The target is FrzA, a protein from the bacterium Myxococcus xanthus.

Target sequence: MAPDRALAAQARPEQEFFCFRVGDLRLGVPSENVLEVLRAGLLTPLPRTPSFIMGVTGHRGEVLPVLDLLRFLSKGEARIGPRTRLFVGVTGSYVAGVVADTVLGLRRIPVADILPPPLGGDAAAEHLLGVVQASGNQEAINLLNFSKLLQTARQRAVAR

The site combines a proline-rich loop, a largely nonpolar patch of strands and the end of the last helix. An 87-residue helical minibinder sits against it.

Starting binder: SDEEEDEKLEKNISKEDLKELVDAMRIVLEKEGDKKRLEQLEKAAEEGDVEEIFTLLFEIVMIHLKSKEALELVKKMRRLYEKEKAQ

Computed backbone of the complex, before any changes:
């Protein structure tokens, strides 16, 4: 019976993350949540928006809200400059642009290397899937629970 | 959004520009069949409730992100902000 070797070979799964930096944060989101990466363009502000909505822009004939993750996580403010990127994030029926100062690329991470968020961390920790510590040439990365983050952002945006 | 710029726009928007904005919002709501927000919009417009009109604008855009008419509404908002800054 060969299932033990097949199970052992499958017992070391990896997950792929799109990694980026915004402010002082190095972050990753599951690559399945990233549709594309764009240069940041002109955003239209809207009155009465929560502070974590930087504005909206058109994308493929639809409205794309653009998130400031630093404001959402209470870690500062994102800025848009000539080299700023915007990634289009998606989960279920929700879609949003997210500002990134620098795209760090795709990184395959063994699931076993993903540690729980630190206990006693700030409120931003509730939005993490986990953390990956620095190892060799790889920098430490905080992994976002992107689905939860977008759902929470959507709920806060339309709450009365 | 910049709170100072929003307050300035709300304070200074002309009656004509506000009417055009409400008309654009109505088009989105009618196209999407959003009867609840259409009723809220008509009440706010009738009462001259500028704050409620802008609250509805944000809701309309966020709820109807896939609407081509909502994209046109966003473009109109950009022009209003540009007009306000030029004054």
């Amino acid at each position: 019976m060969a299932p033990d070797r097949a199970l052992a070979a499958q017992a070391r799964p990896e997950q792929e993350f799109f990694c980026f930096r915004v402010g002082d944060l190095r972050l990753g989101v599951p690559s399945e949540n990233v549709l594309e990466v764009l240069r940041a363009g002109l955003l239209t502000p809207l009155p009465r928006t929560p502070s974590f909505i930087m504005g909206v822009t058109g994308h493929r004939g639809e409205v794309l809200p653009v998130l400031d993750l630093l404001r959402f996580l209470s870690k500062g403010e994102a800025r848009i400059g000539p080299r700023t990127r915007l990634f289009v994030g998606v989960t279920g029926s929700y879609v949003a642009g997210v500002v990134a100062d620098t795209v760090l690329g795709l990184r395959r991470i063994p699931v076993a290397d993903i540690l729980p968020p630190p206990l006693g961390g700030d409120a931003a920790a509730e939005h993490l899937l986990g953390v990956v510590q620095a190892s060799g040439n790889q920098e430490a990365i905080n992994l976002l629970n992107f689905s939860k983050l977008l759902q929470t952002a959507r709920q806060r945006a339309v709450a009365r | 959004s910049d709170e100072e710029e929003d307050e300035k726009l709300e304070k200074n928007i002309s009656k004509e520009d506000l009417k055009e904005l409400v008309d654009a919002m109505r088009i989105v709501l009618e196209k999407e069949g959003d009867k609840k927000r259409l009723e809220q919009l008509e009440k706010a417009a009738e009462e001259g409730d500028v704050e409620e009109i802008f609250t509805l604008l944000f809701e309309i855009v966020m709820i109807h992100l896939k609407s081509k008419e909502a994209l046109e509404l966003v473009k109109k908002m950009r022009r209003l902000y540009e007009k306000e800054k030029a004054q």

Every structure and binding outcome here is predicted by computation, and none is measured in a laboratory. Each design is made from the best so far, called the current lead, and compared with it. Swapped positions always belong to the binder.

## Design 1: position 61

Problem: Binder V61, in helix 4, rests against target L46 and V63. Does V to L at position 61 make a better binder?

Solution: No, it is predicted to be no different. Leucine keeps target L46 but loses V63, so the extra carbon seems to buy nothing. The starting binder remains the lead.

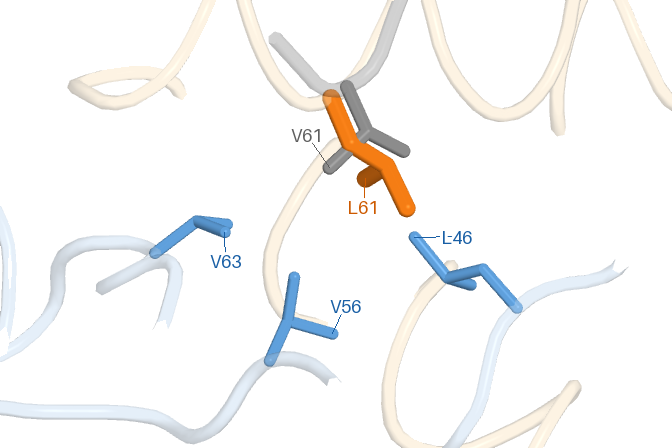
V to L at position 61, with the old side chain gray, the new one orange, and target L46, V56 and V63 blue. Here and below, any dashes link polar atoms that lie close in one sampled model; the text counts only contacts that most of the models share.

## Design 2: position 6

Problem: Binder D6, in helix 1, touches target P47. Claim: D to I at position 6 improves on the current lead. Agree or disagree?

Solution: Agree, it is predicted to bind better. Isoleucine spans target P45, L46 and P47, and in this setting its hydrocarbon probably suits that nonpolar stretch better than a charge does. This becomes the current lead.

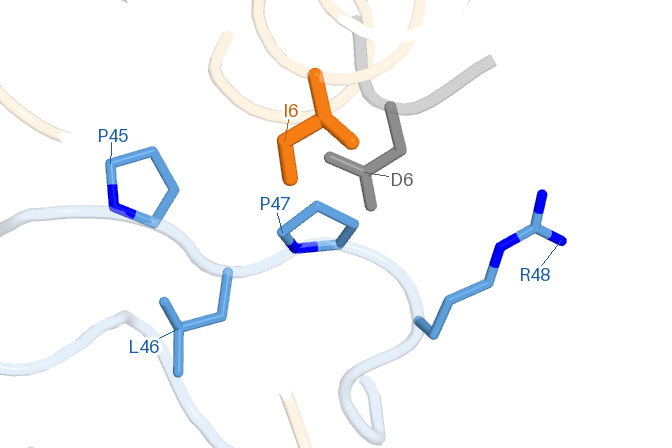
D to I at position 6, beside target P45, L46, P47 and R48.

## Design 3: positions 6 and 58

Problem: Binder I6 covers target P45 to P47, while F58 in helix 4 nestles among target T49, P50, I53 and A157. Would I to L at position 6 with F to Q at position 58 give a stronger or weaker candidate?

Solution: Far weaker, by prediction, and the binder cannot be placed reliably. Losing a well-packed aromatic ring is the likelier cause, though neither swap is tested alone. Both are dropped.

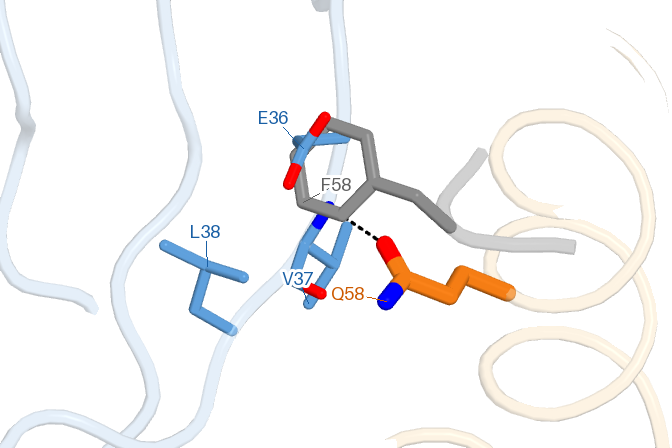
F to Q at position 58, with the old binder laid onto the new pose, near target E36, V37 and L38.

## Design 4: positions 3, 6 and 46

Problem: Binder E3 (helix 1) and E46 (helix 3) make no lasting target contact, while I6 covers target P45 to P47. Say whether E to K at positions 3 and 46, with I to D at position 6, raises binding.

Solution: It doesn't; predicted binding falls, and the lead stands. Aspartate touches target P47 and hydrogen-bonds to the R48 backbone, but gives up P45 and L46. That loss may matter, as may the two charge reversals.

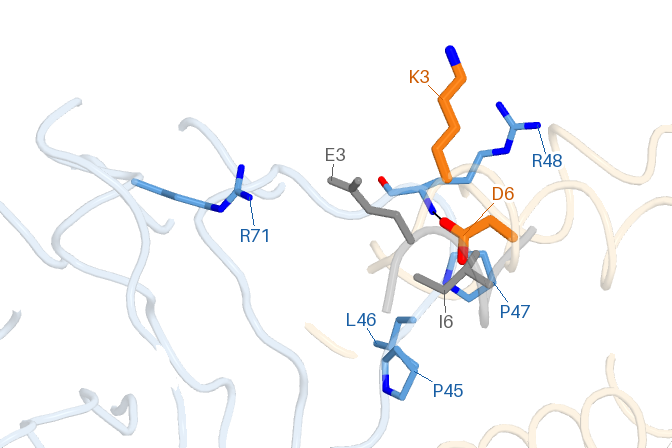
I to D at position 6 and E to K at position 3, with target P45 to R48 and R71.

## Design 5: positions 51, 74 and 77

Problem: Binder E51 in helix 4 leans on target R48. In helix 5, V74 meets target T44, V56 and V63, and M77 meets target P47. With E to Y at position 51, V to F at position 74 and M to H at position 77, does the binder hold on as well?

Solution: No, its modelled hold is far weaker, so the swaps are dropped. Tyrosine keeps target R48, phenylalanine trades V63 for T57, and histidine touches L46 and P47 and hydrogen-bonds to the P45 backbone. Binder E10 loses its salt bridge to target R48. Crowding or misplaced polarity could be responsible, but no single swap can be blamed.

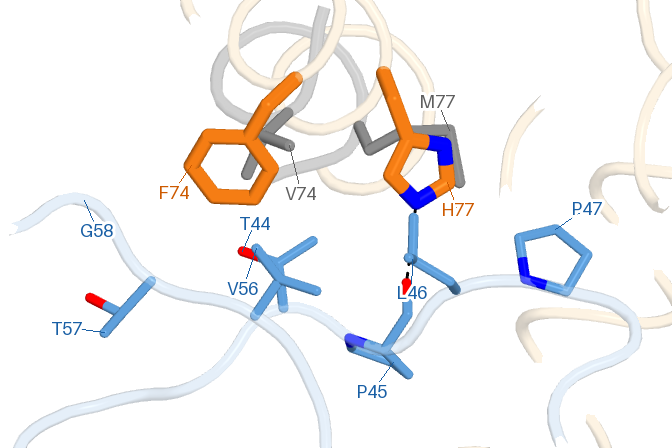
V to F at position 74 and M to H at position 77, with target T44 to P47 and V56 to G58.

## Design 6: positions 71, 77 and 78

Problem: Along binder helix 5, L71 touches target G61 and V63, M77 touches target P47, and R78 contacts target L42 to T44. Do L to W at position 71, M to F at position 77 and R to M at position 78 make a better binder?

Solution: No, the prediction is about the same, and the lead stays. Tryptophan adds target T57, G58 and E62, and phenylalanine adds L46, but methionine keeps only T44. Gains and losses may cancel.

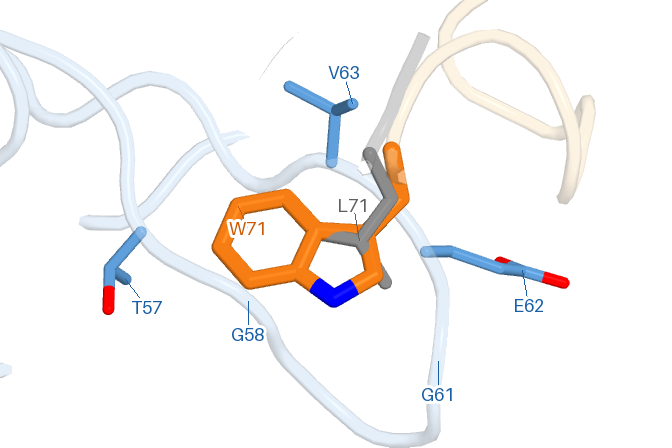
L to W at position 71, beside target T57, G58, G61, E62 and V63.

## Design 7: positions 65 and 77

Problem: Binder L65, in a loop, lies against target V63 and P65 and shares a backbone hydrogen bond with V63. Binder M77 touches target P47. Claim: L to A at position 65 with M to K at position 77 beats the current lead. Agree or disagree?

Solution: Disagree; it is predicted to bind far worse and is set aside. Alanine keeps the backbone bond but loses target P65, and lysine still touches P47. A charge against this nonpolar loop is a plausible cost, though the swaps are not separated.

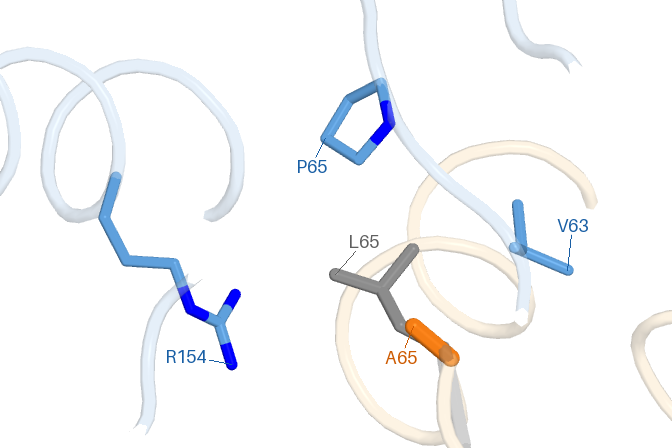
L to A at position 65, with target V63, P65 and R154.

## Design 8: position 65

Problem: The lead still has L65 against target V63 and P65. Would V in place of L at position 65 give a stronger or weaker candidate?

Solution: Neither; it is modelled as equivalent, so leucine stays. Valine loses target P65 but keeps the packing and backbone bond with V63, suggesting that the P65 contact is dispensable here.

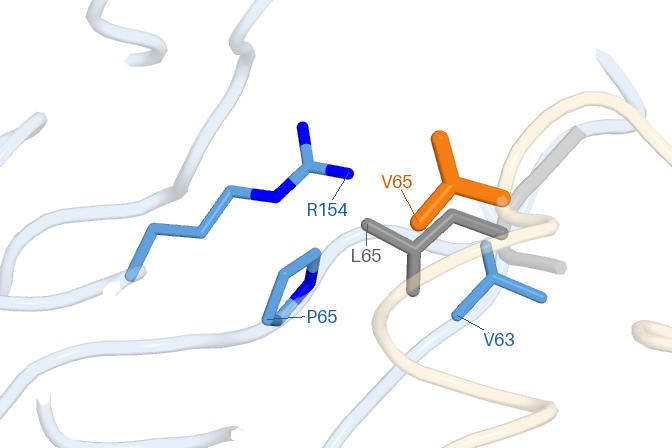
L to V at position 65, with target V63, P65 and R154.

## Design 9: position 54

Problem: Binder F54, in helix 4, lies against target P47. Say whether F to H at position 54 raises binding.

Solution: It doesn't; it lowers predicted binding. Histidine still touches target P47, but its smaller, more polar ring is probably a poorer partner for proline. Phenylalanine stays.

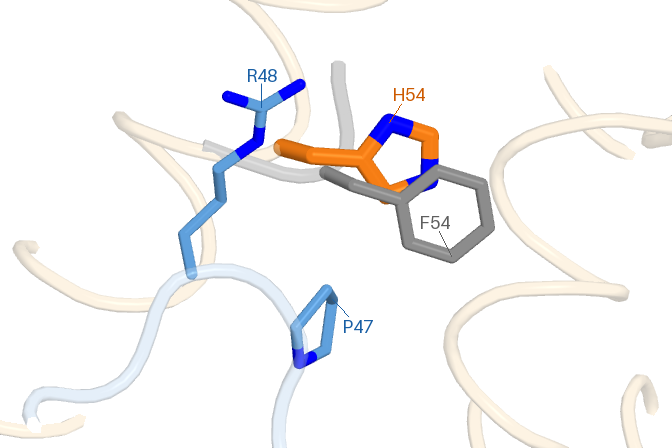
F to H at position 54, beside target P47 and R48.

## Design 10: positions 5 and 65

Problem: Binder E5, in helix 1, grazes target P45, and binder L65 meets target V63 and P65. With E to A at position 5 and L to S at position 65, does the binder hold on as well?

Solution: Yes, about as well in the prediction, and the lead is unchanged. Alanine makes no lasting contact, while serine keeps target V63 and the backbone bond, which needs no particular side chain.

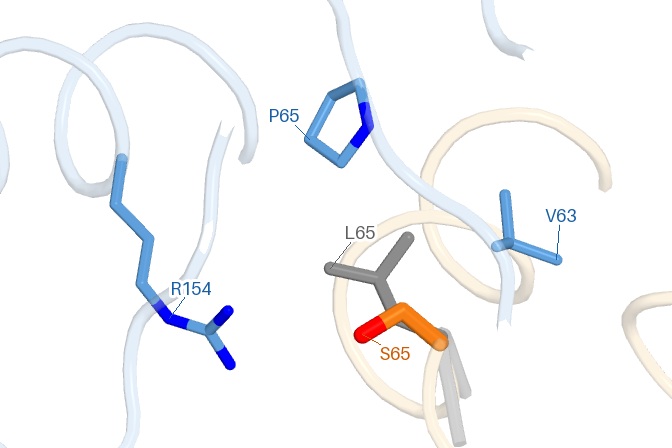
L to S at position 65, with target V63, P65 and R154.

## Design 11: positions 40, 65 and 77

Problem: Binder Q40, in helix 3, brushes target R160; L65 meets target V63 and P65, and M77 meets target P47. Do Q to E at position 40, L to K at position 65 and M to F at position 77 make a better binder?

Solution: No, computed binding is no different. Glutamate forms a salt bridge with target R160, lysine adds Y94 and a hydrogen bond to the V95 backbone, and phenylalanine adds L46. These gains leave the flat result unexplained, and none of the swaps is kept.

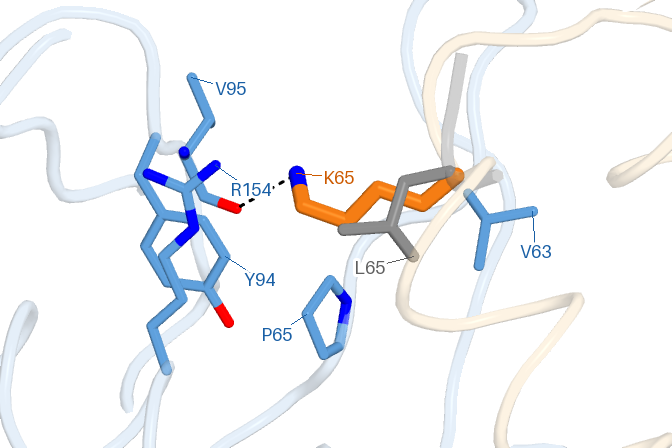
L to K at position 65, with target V63, P65, Y94, V95 and R154.

## Design 12: position 81

Problem: Binder Y81, in helix 5, touches target T44 and P45 and hydrogen-bonds to the P45 backbone. Claim: Y to V at position 81 improves on the current lead. Agree or disagree?

Solution: Disagree; predicted binding is about equal. Valine keeps only the packing against target P45, so the ring and its hydrogen bond seem optional. The lead stands.

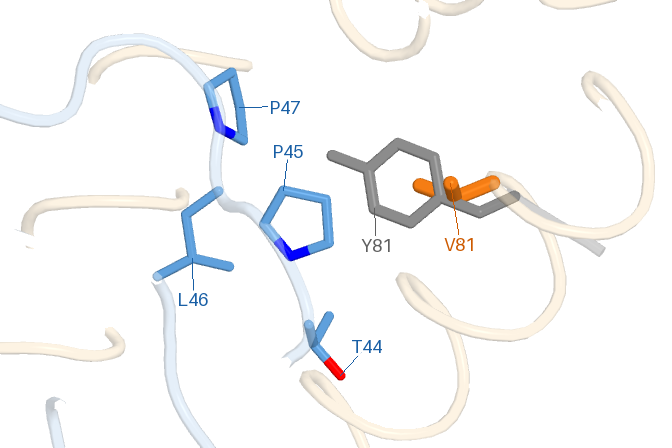
Y to V at position 81, beside target T44 to P47.

## Design 13: positions 55 and 81

Problem: Binder T55, in helix 4, only skims target R48 and R160, while Y81 meets target T44 and P45. Would T to D at position 55 with Y to V at position 81 be stronger or weaker?

Solution: Neither; it is modelled as equivalent and is not kept. Valine again touches target P45, and aspartate forms a salt bridge with R48. Binder E52 loses its bridge to target R160, perhaps offsetting that gain.

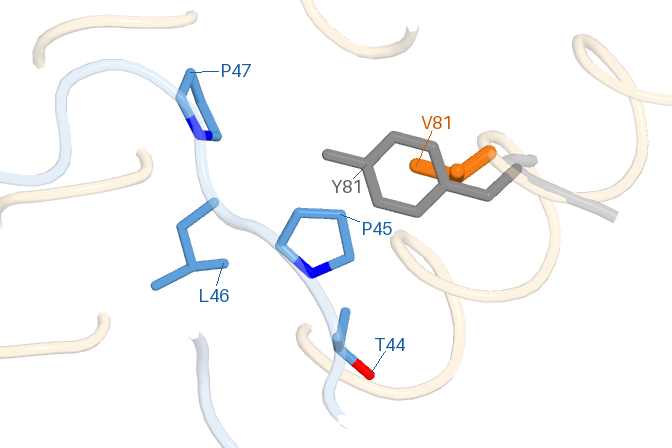
Y to V at position 81, with target T44, P45, L46 and P47.

## Design 14: positions 55 and 77

Problem: Binder T55 hardly reaches target R48 and R160, and binder M77 touches target P47. Say whether T to I at position 55 with M to F at position 77 raises binding.

Solution: It does, by prediction, and this becomes the current lead. Isoleucine rests against target R48, and phenylalanine covers L46 and P47. Added nonpolar packing is the likely reason. Binder F77 also appears in two neutral designs, so the gain may need isoleucine or the pair together.

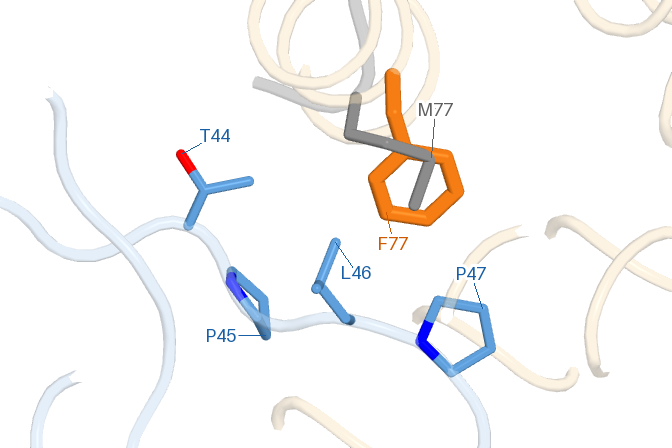
M to F at position 77, beside target T44 to P47.

## Design 15: positions 5, 29 and 78

Problem: Binder E5 and L29 (helix 2) have no lasting target contact, while R78 hydrogen-bonds to target T44 and the L43 backbone. With E to F at position 5, L to A at position 29 and R to H at position 78, does the binder hold on as well?

Solution: Yes, it is expected to hold about as well, and the lead stays. The first two positions still make no lasting contact. Histidine preserves the packing and hydrogen bond with target T44, which may be enough.

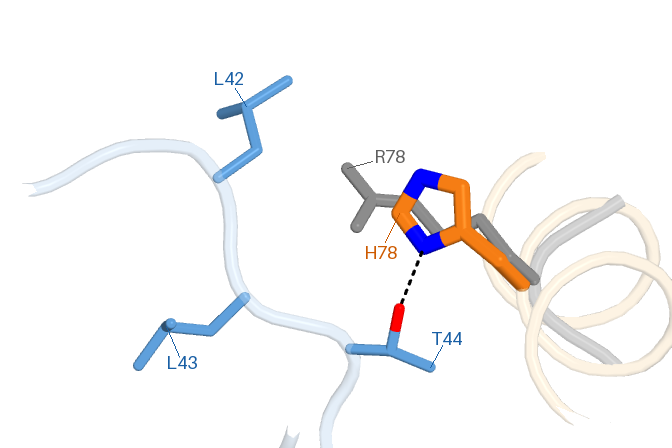
R to H at position 78, beside target L42, L43 and T44.

## Design 16: position 66

Problem: Binder K66, in a loop, leans on target E62. Does K to S at position 66 make a better binder?

Solution: No, predicted binding is much the same. Serine scarcely reaches target E62, suggesting that this contact contributes little. Lysine stays.

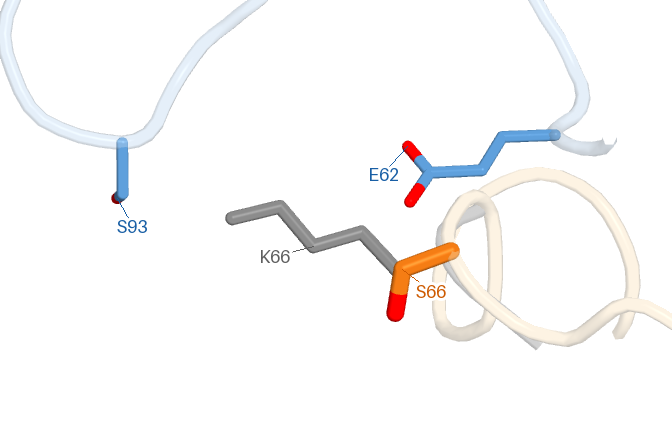
K to S at position 66, with target E62 and S93.

## Design 17: positions 6, 40 and 78

Problem: Binder I6 covers target P45 to P47, Q40 brushes target R160, and R78 bonds to target L43 and T44. Claim: I to D at position 6, Q to M at position 40 and R to H at position 78 together beat the current lead. Agree or disagree?

Solution: Agree, though the predicted gain is slight, and all three swaps are kept. Aspartate touches target P47 and R48 and hydrogen-bonds to the R48 backbone, methionine just grazes R160, and histidine meets L42 and bonds to T44. Binder S1 gains hydrogen bonds to the target backbone at R48 and T49, which may offset the lost isoleucine. Aspartate fares worse in earlier settings, so its effect probably depends on the rest of the binder.

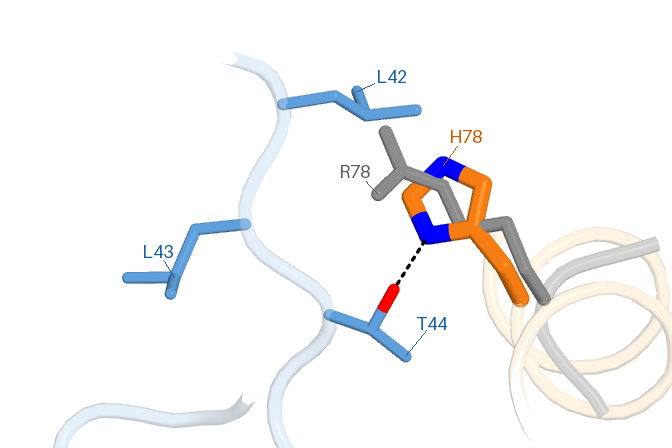
R to H at position 78, with target L42, L43 and T44.

## What FrzA wants from a binder

Design 17 is the best overall and is predicted to bind far better than the start. It carries Q to M at position 40, T to I at position 55, M to F at position 77 and R to H at position 78.

Final binder: SDEEEDEKLEKNISKEDLKELVDAMRIVLEKEGDKKRLEMLEKAAEEGDVEEIFILLFEIVMIHLKSKEALELVKKFHRLYEKEKAQ

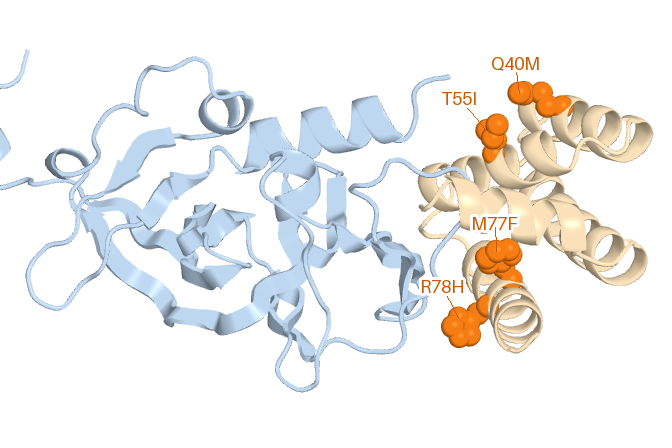
The final complex, with the target pale blue, the binder pale orange and side chains that differ from the start as orange spheres.

The predictions favor a nonpolar face against the target loop from L46 to P50, with phenylalanine at binder positions 54, 58 and 77 and isoleucine at 55. Beside it, the best design keeps compact valines at 61 and 74, a backbone hydrogen bond from 65 to target V63, and glutamates at 10, 51, 52 and 59 paired with target R48 and R160.

Binder position 6 can use either nonpolar packing or hydrogen bonding, depending on context. Positions 66, 78 and 81 tolerate change, as does 65 in most variants, and extra contacts alone do not assure a gain. The predictions disfavor histidine at 54. Less certainly, because these swaps come in combinations, they also argue against a polar residue at 58, a bulky ring at 74, and lysine or histidine at 77.